# A nanobody against the helical face of a bacterial protein

The starting design was a 118-residue nanobody whose CDRs lay across a mostly helical face of its target, a bacterial release factor glutamine methyltransferase N-terminal domain-containing protein. All structures and binding outcomes here were predicted, and none was measured.

Target: MEPIARTIQLLATRITSEGFGDDSLDLLVIAHAARDLHVNEILVQVMVDDHEPEVARERAFAVVARTICAASDRHRTLEEPVERPLVTAC

Starting nanobody: EVQLVESGGGLVQPGRSLTLSCAASGFTVSGTAVGWYRQAPGKQRELVAAIYLDLTKYADSVKGRFTISRDNAKNSIYLQMNSLRPEDTALYYCAALLYSSDSSTYYWGQGTQVTVSS

Computed backbone of the complex, before any changes:
């Protein structure tokens, strides 16, 4: 669970500084986690498709990232509250 | 200890085939995002093919010609390269993405050279 959240954090940081990449093993891991959580398949396919406009891919990633982070936070809410921005707070 | 050891590179003529192998140790390939990258002189390293569980991804330039596969019993991944072109000439690396408690780390092999030339 923490490795997935860390992967999302690293990818979100890269997108902010460099734009969305299309050649990361991270995206396969994120795509699998999203499908396990039953995220809309269209969003997952947009996120991983390097022919989609970068803005669309980033928006799809943001939805996927929030969903994964929400599932992770259910395990952490009993111990510590999260005080970080929604997109980068994963 | 995590290790990735590539083999199978060589000099081949255009239109021929090669199979690259990557033997992994220190982790299991079946539960790990793994793949092949390549780097030609003066160019950025690029993903060629990746596999994670039931998902695969290929670079557009190799779709229909290259196939990634995994043998869980041998803890190895392979790249079948068909219809090779001079543009495929590069150093090919096996890569794996592993997680620890609060980090993720890419591990790389030493690379195996593929040269496509008449």
């Amino acid at each position: 669970m923490e490795p997935i959240a860390r992967t999302i954090q690293l990818l979100a940081t890269r997108i902010t500084s460099e734009g969305f990449g299309d050649d990361s093993l991270d995206l396969l891991v994120i795509a699998h986690a999203a499908r396990d959580l039953h995220v809309n398949e269209i969003l997952v396919q947009v996120m991983v498709d390097d022919h989609e406009p970068e803005v669309a891919r980033e928006r799809a990633f943001a939805v996927v990232a929030r969903t994964i982070c929400a599932a992770s936070d259910r395990h952490r809410t009993l111990e510590e509250p999260v005080e970080r921005p929604l997109v980068t707070a994963c | 200890e995590v290790q990735l050891v590539e083999s199978g590179g060589g000099l081949v003529q255009p239109g021929r085939s090669l199979t690259l192998s990557c033997a992994a140790s220190g982790f299991t390939v079946s539960g790990t995002a793994v793949g092949w990258y390549r780097q030609a002189p003066g160019k950025q390293r690029e993903l060629v093919a990746a596999i994670y569980l039931d998902l695969t991804k290929y670079a557009d330039s190799v779709k229909g010609r290259f196939t990634i596969s995994r043998d869980n019993a041998k803890n190895s991944i392979y790249l079948q390269m068909n219809s090779l072109r001079p543009e495929d000439t590069a150093l090919y690396y096996c890569a794996a993405l592993l997680y620890s408690s609060d980090s993720s780390t890419y591990y790389w092999g030493q690379g195996t050279q593929v040269t496509v030339s008449s």

With each chain numbered sequentially, binder A33, Y37, L97 and Y106 surrounded target L25. In CDR2, Y52, L53 and L55 together covered target L28, V29 and H32, while Y99 in CDR3 reached target P3, T7 and V29. Binder K57 and D60 hydrogen-bonded to the target's V48 backbone and H51, respectively.

## Around target L25 and its helix

The first candidate combined G35E/L53Y. G35 in CDR1 had grazed target L25, and L53 had rested on target H32. The pair was far less likely to bind, by the model, and gave no reliable pose. A charged glutamate may fit poorly beside a leucine, though the two replacements were not separated.

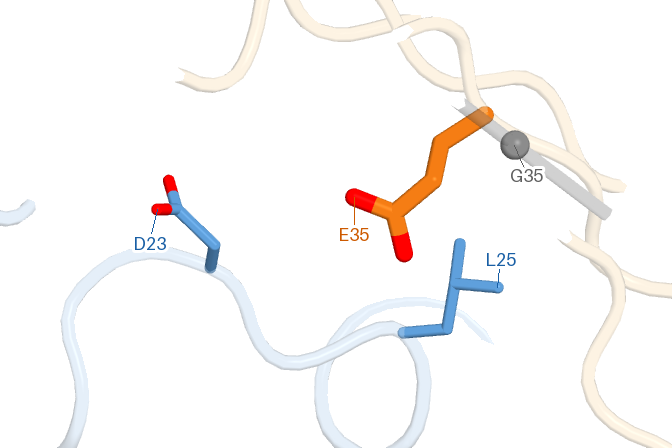
G35E near target D23 and L25, with the old side chain gray, the new one orange and target residues blue. In every panel, a dashed line is a polar contact in that particular model; only those that persist from model to model count as bonds in the text.

In V34I/A50F/L97K, V34 and A50 had only brushed the target around L25, whereas L97 in CDR3 had packed against target L25 and D26. The modelled interaction got weaker. F50 met L25 and K97 formed a salt bridge with D26, but the lysine also approached target R14, and binder Y106 and K57 lost hydrogen bonds. Repulsion and lost bonds may have outweighed the new ion pair.

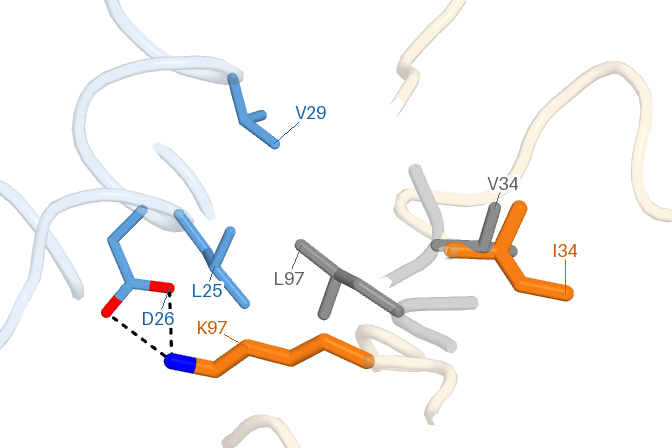
L97K and V34I with target L25, D26 and V29.

Y52V/A96V/D102Q changed the tyrosine spanning target L28, V29 and H32, plus CDR3 residues that skimmed target L25 and R6. It ranked lower. Valine no longer reached V29, although binder K57 gained a salt bridge to target D23. The contacts did not establish which replacement was responsible.

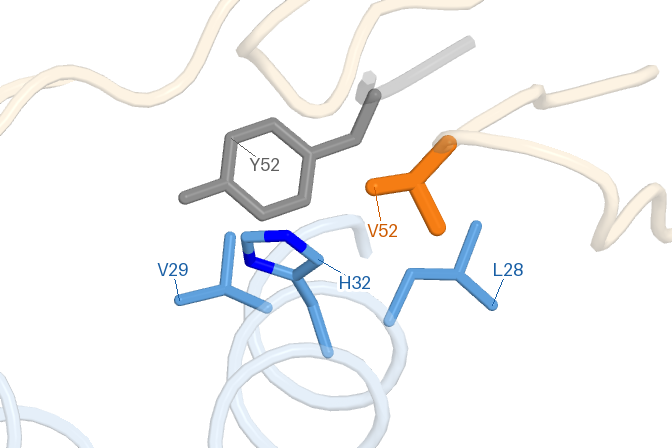
Y52V with target L28, V29 and H32.

L53N/S104M replaced the leucine on target H32 and a CDR3 serine at the fringe of target R6, T7 and L10. Predicted binding stayed about the same. N53 hydrogen-bonded to H32, and M104 lay against target L10 and D26. These gains may have merely repaid the cost of displacing water and ordering a flexible side chain.

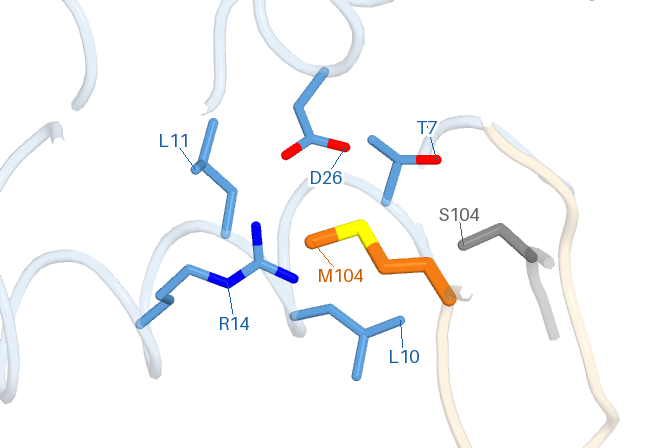
S104M among target T7, L10, L11, R14 and D26.

G35S/A96L/L97K altered two small residues at the edge of target L25 and the leucine touching both it and target D26. This was predicted to impair binding. S35 now touched L25, while K97 left it and paired with D26, close to target R14. Binder Y106 again lost its hydrogen bond to D26, adding to the suspicion that lysine disturbed this corner.

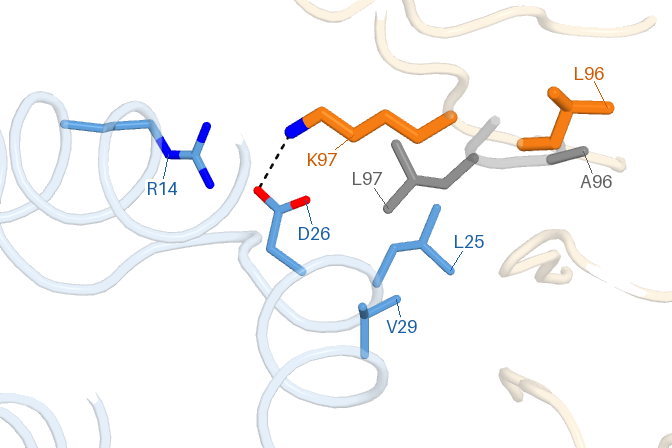
L97K and A96L near target R14, L25, D26 and V29.

V34T/S100T involved a CDR1 valine that scarcely reached target L25 and a CDR3 serine with no stable partner. The ranking was essentially unchanged. Neither threonine added a contact, as might be expected of modest replacements at peripheral positions.

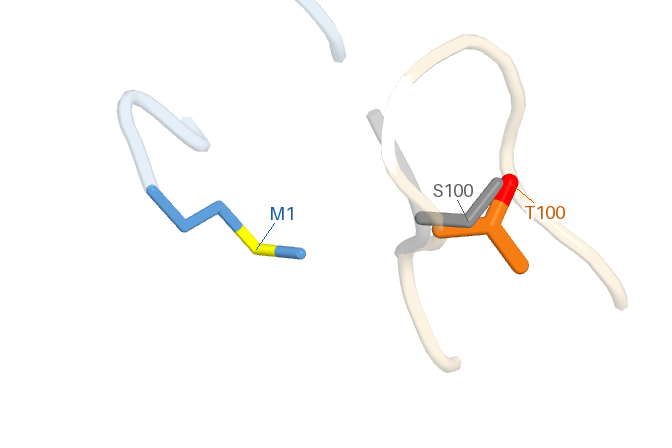
S100T near target M1, with the old binder laid onto the new pose.

A33M/Y99H replaced the CDR1 alanine against target L25 and the tyrosine that covered target P3, T7 and V29 and hydrogen-bonded to T7. The candidate ranked far lower and could not be placed with confidence. Methionine may have crowded L25, but the histidine could also have contributed.

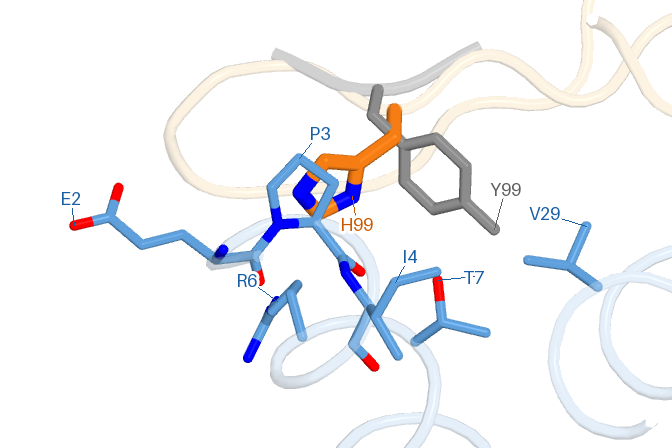
Y99H near target P3, R6, T7 and V29, with the variant laid onto the earlier design's pose.

## CDR2 and target H32

Y52V/L53A/L97S shortened three side chains that between them had covered the target helix from L25 to H32. By the model, it was about as likely to bind as the start. V52 lost target V29, A53 nearly lost H32, and S97 kept only L25. However, binder D54 formed a salt bridge with target R35 and binder Y37 hydrogen-bonded to the L25 backbone, which may have compensated. Valine at 52 was thus tolerable in some company.

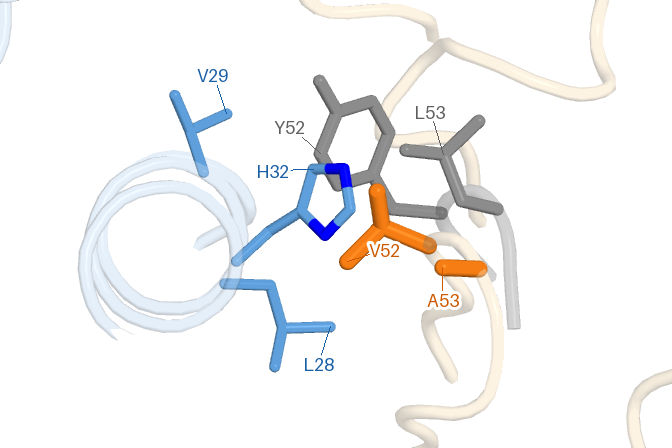
Y52V and L53A with target L28, V29 and H32.

L53Y/S101D/T105R changed the leucine on target H32, a CDR3 serine grazing target P3, and a CDR3 threonine without a lasting contact. The modelled interaction got stronger, and this candidate replaced the start as the working design. Y53 packed against H32, while binder L55 shifted from target L28 to A31 and R35. An aromatic ring may suit the histidine, but D101 and R105, though neither held the target steadily, could have acted through the loop's shape. Since Y53 was acceptable here, G35E became the likelier problem in the first candidate.

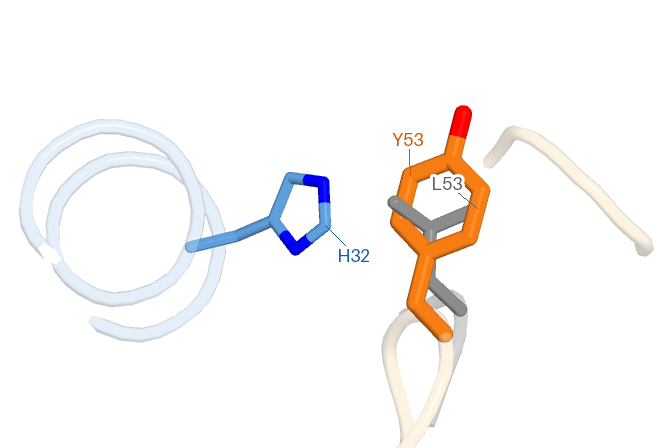
L53Y beside target H32.

On that background, A33L/Y52I enlarged the alanine against target L25 and removed the ring lying over target L28, V29 and H32. It was predicted to impair binding severely, and no dependable pose emerged. Both enlargements of A33 had now accompanied large losses, suggesting little room there, although neither was tested alone.

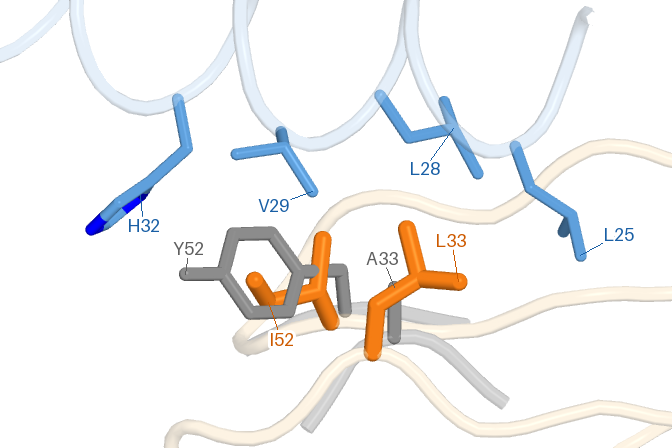
Y52I and A33L with target L25, L28, V29 and H32.

## CDR3 and the target's N-terminal helix

D102E/S104N exchanged two residues in glancing contact with target R6 and T7, respectively. It ranked level with the working design and was not kept. The E102 backbone hydrogen-bonded to R6, while N104 bonded to T7 and packed against target R6 and L10. The contacts did not explain the lack of gain.

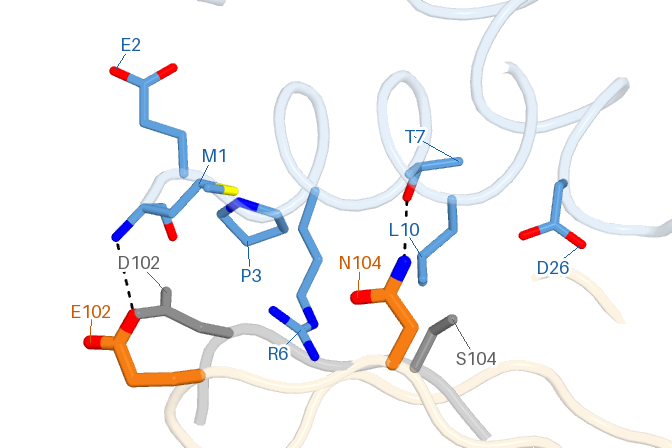
S104N and D102E near target P3, R6, T7 and L10.

Y99I/S104N replaced the same serine near target T7 along with the tyrosine, which by now touched only target P3 and V29. This candidate was more likely to bind, by the model, and became the working design. I99 preserved both hydrophobic contacts. N104 hydrogen-bonded to target R6 and T7 and leaned on L10, and the backbone at binder S100 and S103 also engaged R6. As N104 had brought no gain alongside E102, the smaller residue at 99 may have let the loop settle around the arginine.

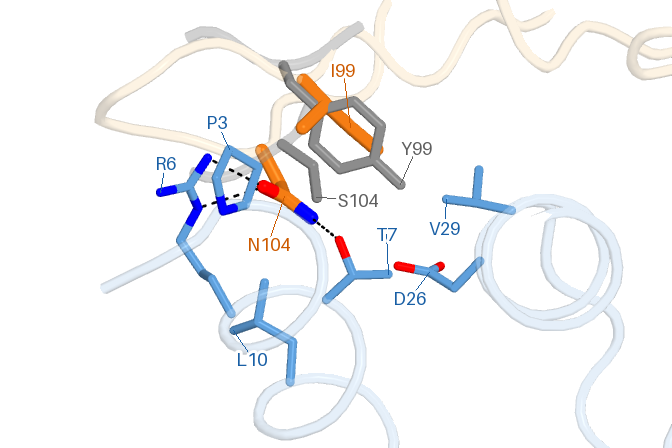
Y99I and S104N with target P3, R6, T7, L10 and V29.

## The central helix and the rim of the site

G35R/A95Y/D101S changed two small residues just within reach of target L25, and the aspartate whose backbone now bonded to target R6. Modelled binding became much weaker, with no trustworthy pose. Crowding near L25 was a plausible cause. Every candidate that gave binder position 35 a side chain had lost ground, though always with other replacements present.

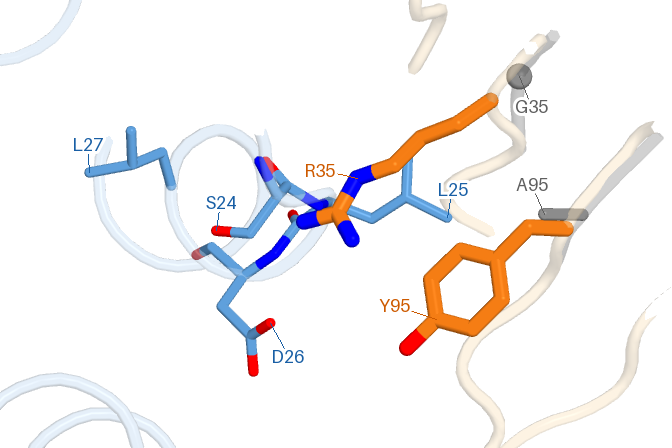
G35R and A95Y near target S24, L25, D26 and L27, with the variant laid onto the earlier design's pose.

Y52W/Y53F swapped the aromatic over target L28, V29 and H32 and its neighbour on H32. The pair ranked far lower. Both new rings kept the same partners, but binder K57 lost a salt bridge to target D50, and binder L47 moved from target D23 to S24. The bulkier tryptophan may have nudged the binder aside, although these shifts hardly explained so large a drop.

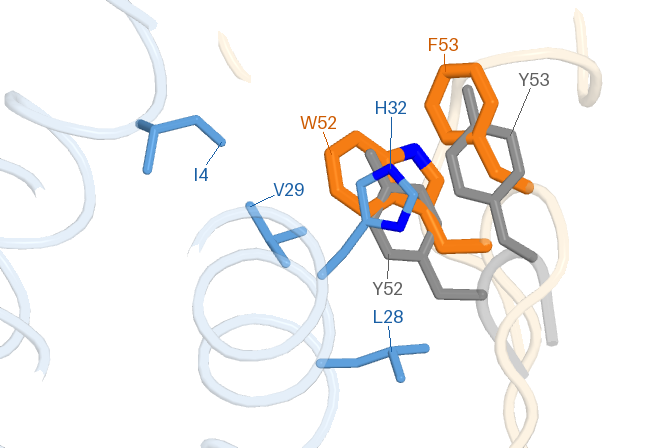
Y52W and Y53F with target I4, L28, V29 and H32.

In V34M/D102E, the old residues had made only marginal contact with target L25 and R6, respectively. The modelled interaction held steady. Both new side chains remained just as marginal, suggesting that neither position was tightly confined.

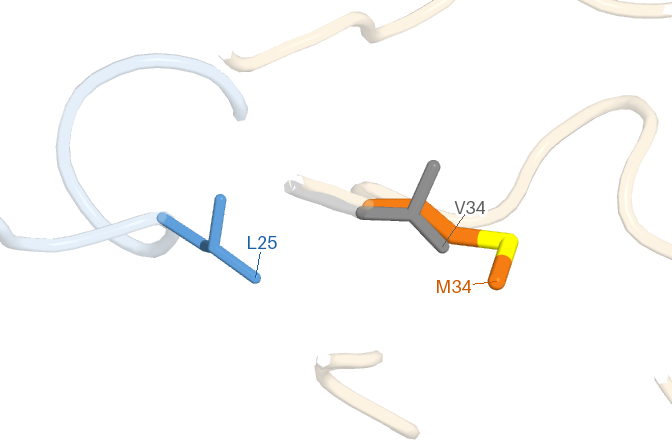
V34M near target L25.

Y53L/D102S turned the tyrosine on target H32 back into leucine and removed the acid skimming target R6. Predicted binding showed no clear change. L53 still packed against H32, S102 stayed peripheral, and binder Y37 and Y106 gained packing on target L25 and D26. Tyrosine at 53 therefore looked dispensable here, a reason not to credit it alone for the earlier gain.

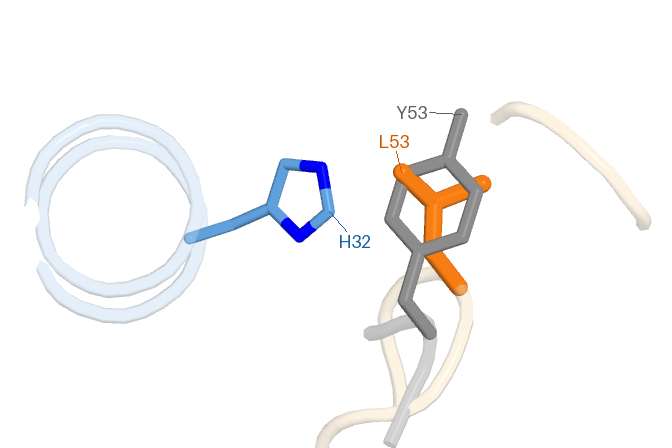
Y53L beside target H32.

Y58L/D101S replaced a CDR2 tyrosine that brushed target D50 and the aspartate bonded through its backbone to target R6. It ranked about the same, leaving the working design in place. S101 kept that bond, as a main-chain interaction would allow, and L58 stayed at the edge. This pointed to G35R or A95Y as the likelier trouble when D101S was tried before.

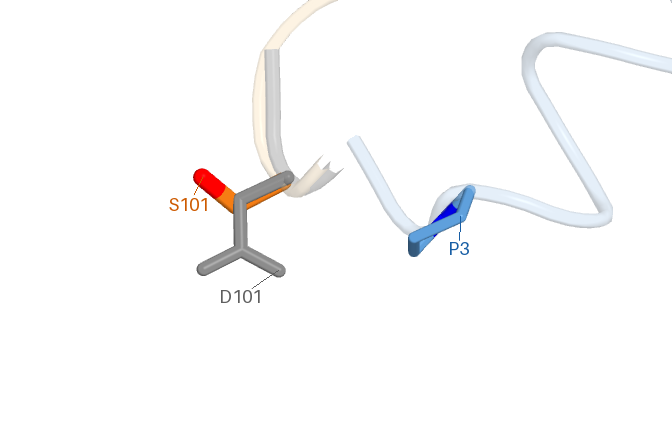
D101S near target P3.

## The whole interface

The best design carried L53Y/Y99I/S101D/S104N/T105R and ranked far higher than the start.

Final nanobody: EVQLVESGGGLVQPGRSLTLSCAASGFTVSGTAVGWYRQAPGKQRELVAAIYYDLTKYADSVKGRFTISRDNAKNSIYLQMNSLRPEDTALYYCAALLISDDSNRYYWGQGTQVTVSS

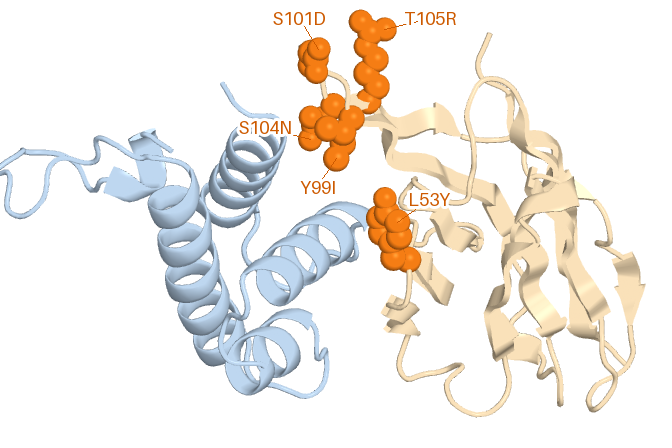
The final complex, with the target pale blue, the binder pale orange and side chains that differ from the start as orange spheres.

The predictions favored an uncharged, close-fitting surround for target L25, built from binder L97 and Y106, with Y106 also hydrogen-bonding to target D26. Along the same helix they favored tyrosine at binder 52, tyrosine or leucine at the tolerant position 53, and L55 against target A31, H32 and R35. Binder K57, bridging target D23 and D50, and binder D60, bonded to target H51, supported the flank, though neither was varied. At the target's N-terminal helix, the preferred combination was a compact hydrophobe at binder 99, a hydrogen-bonding asparagine at 104, and a CDR3 backbone able to engage target R6.

The replacements to avoid, all inferred from combinations, were added bulk at binder 33 or 35, lysine at 97 and probably tryptophan at 52. In the model, this target favored a binder that left room for its L25 and offered hydrogen bonds to its R6 and T7.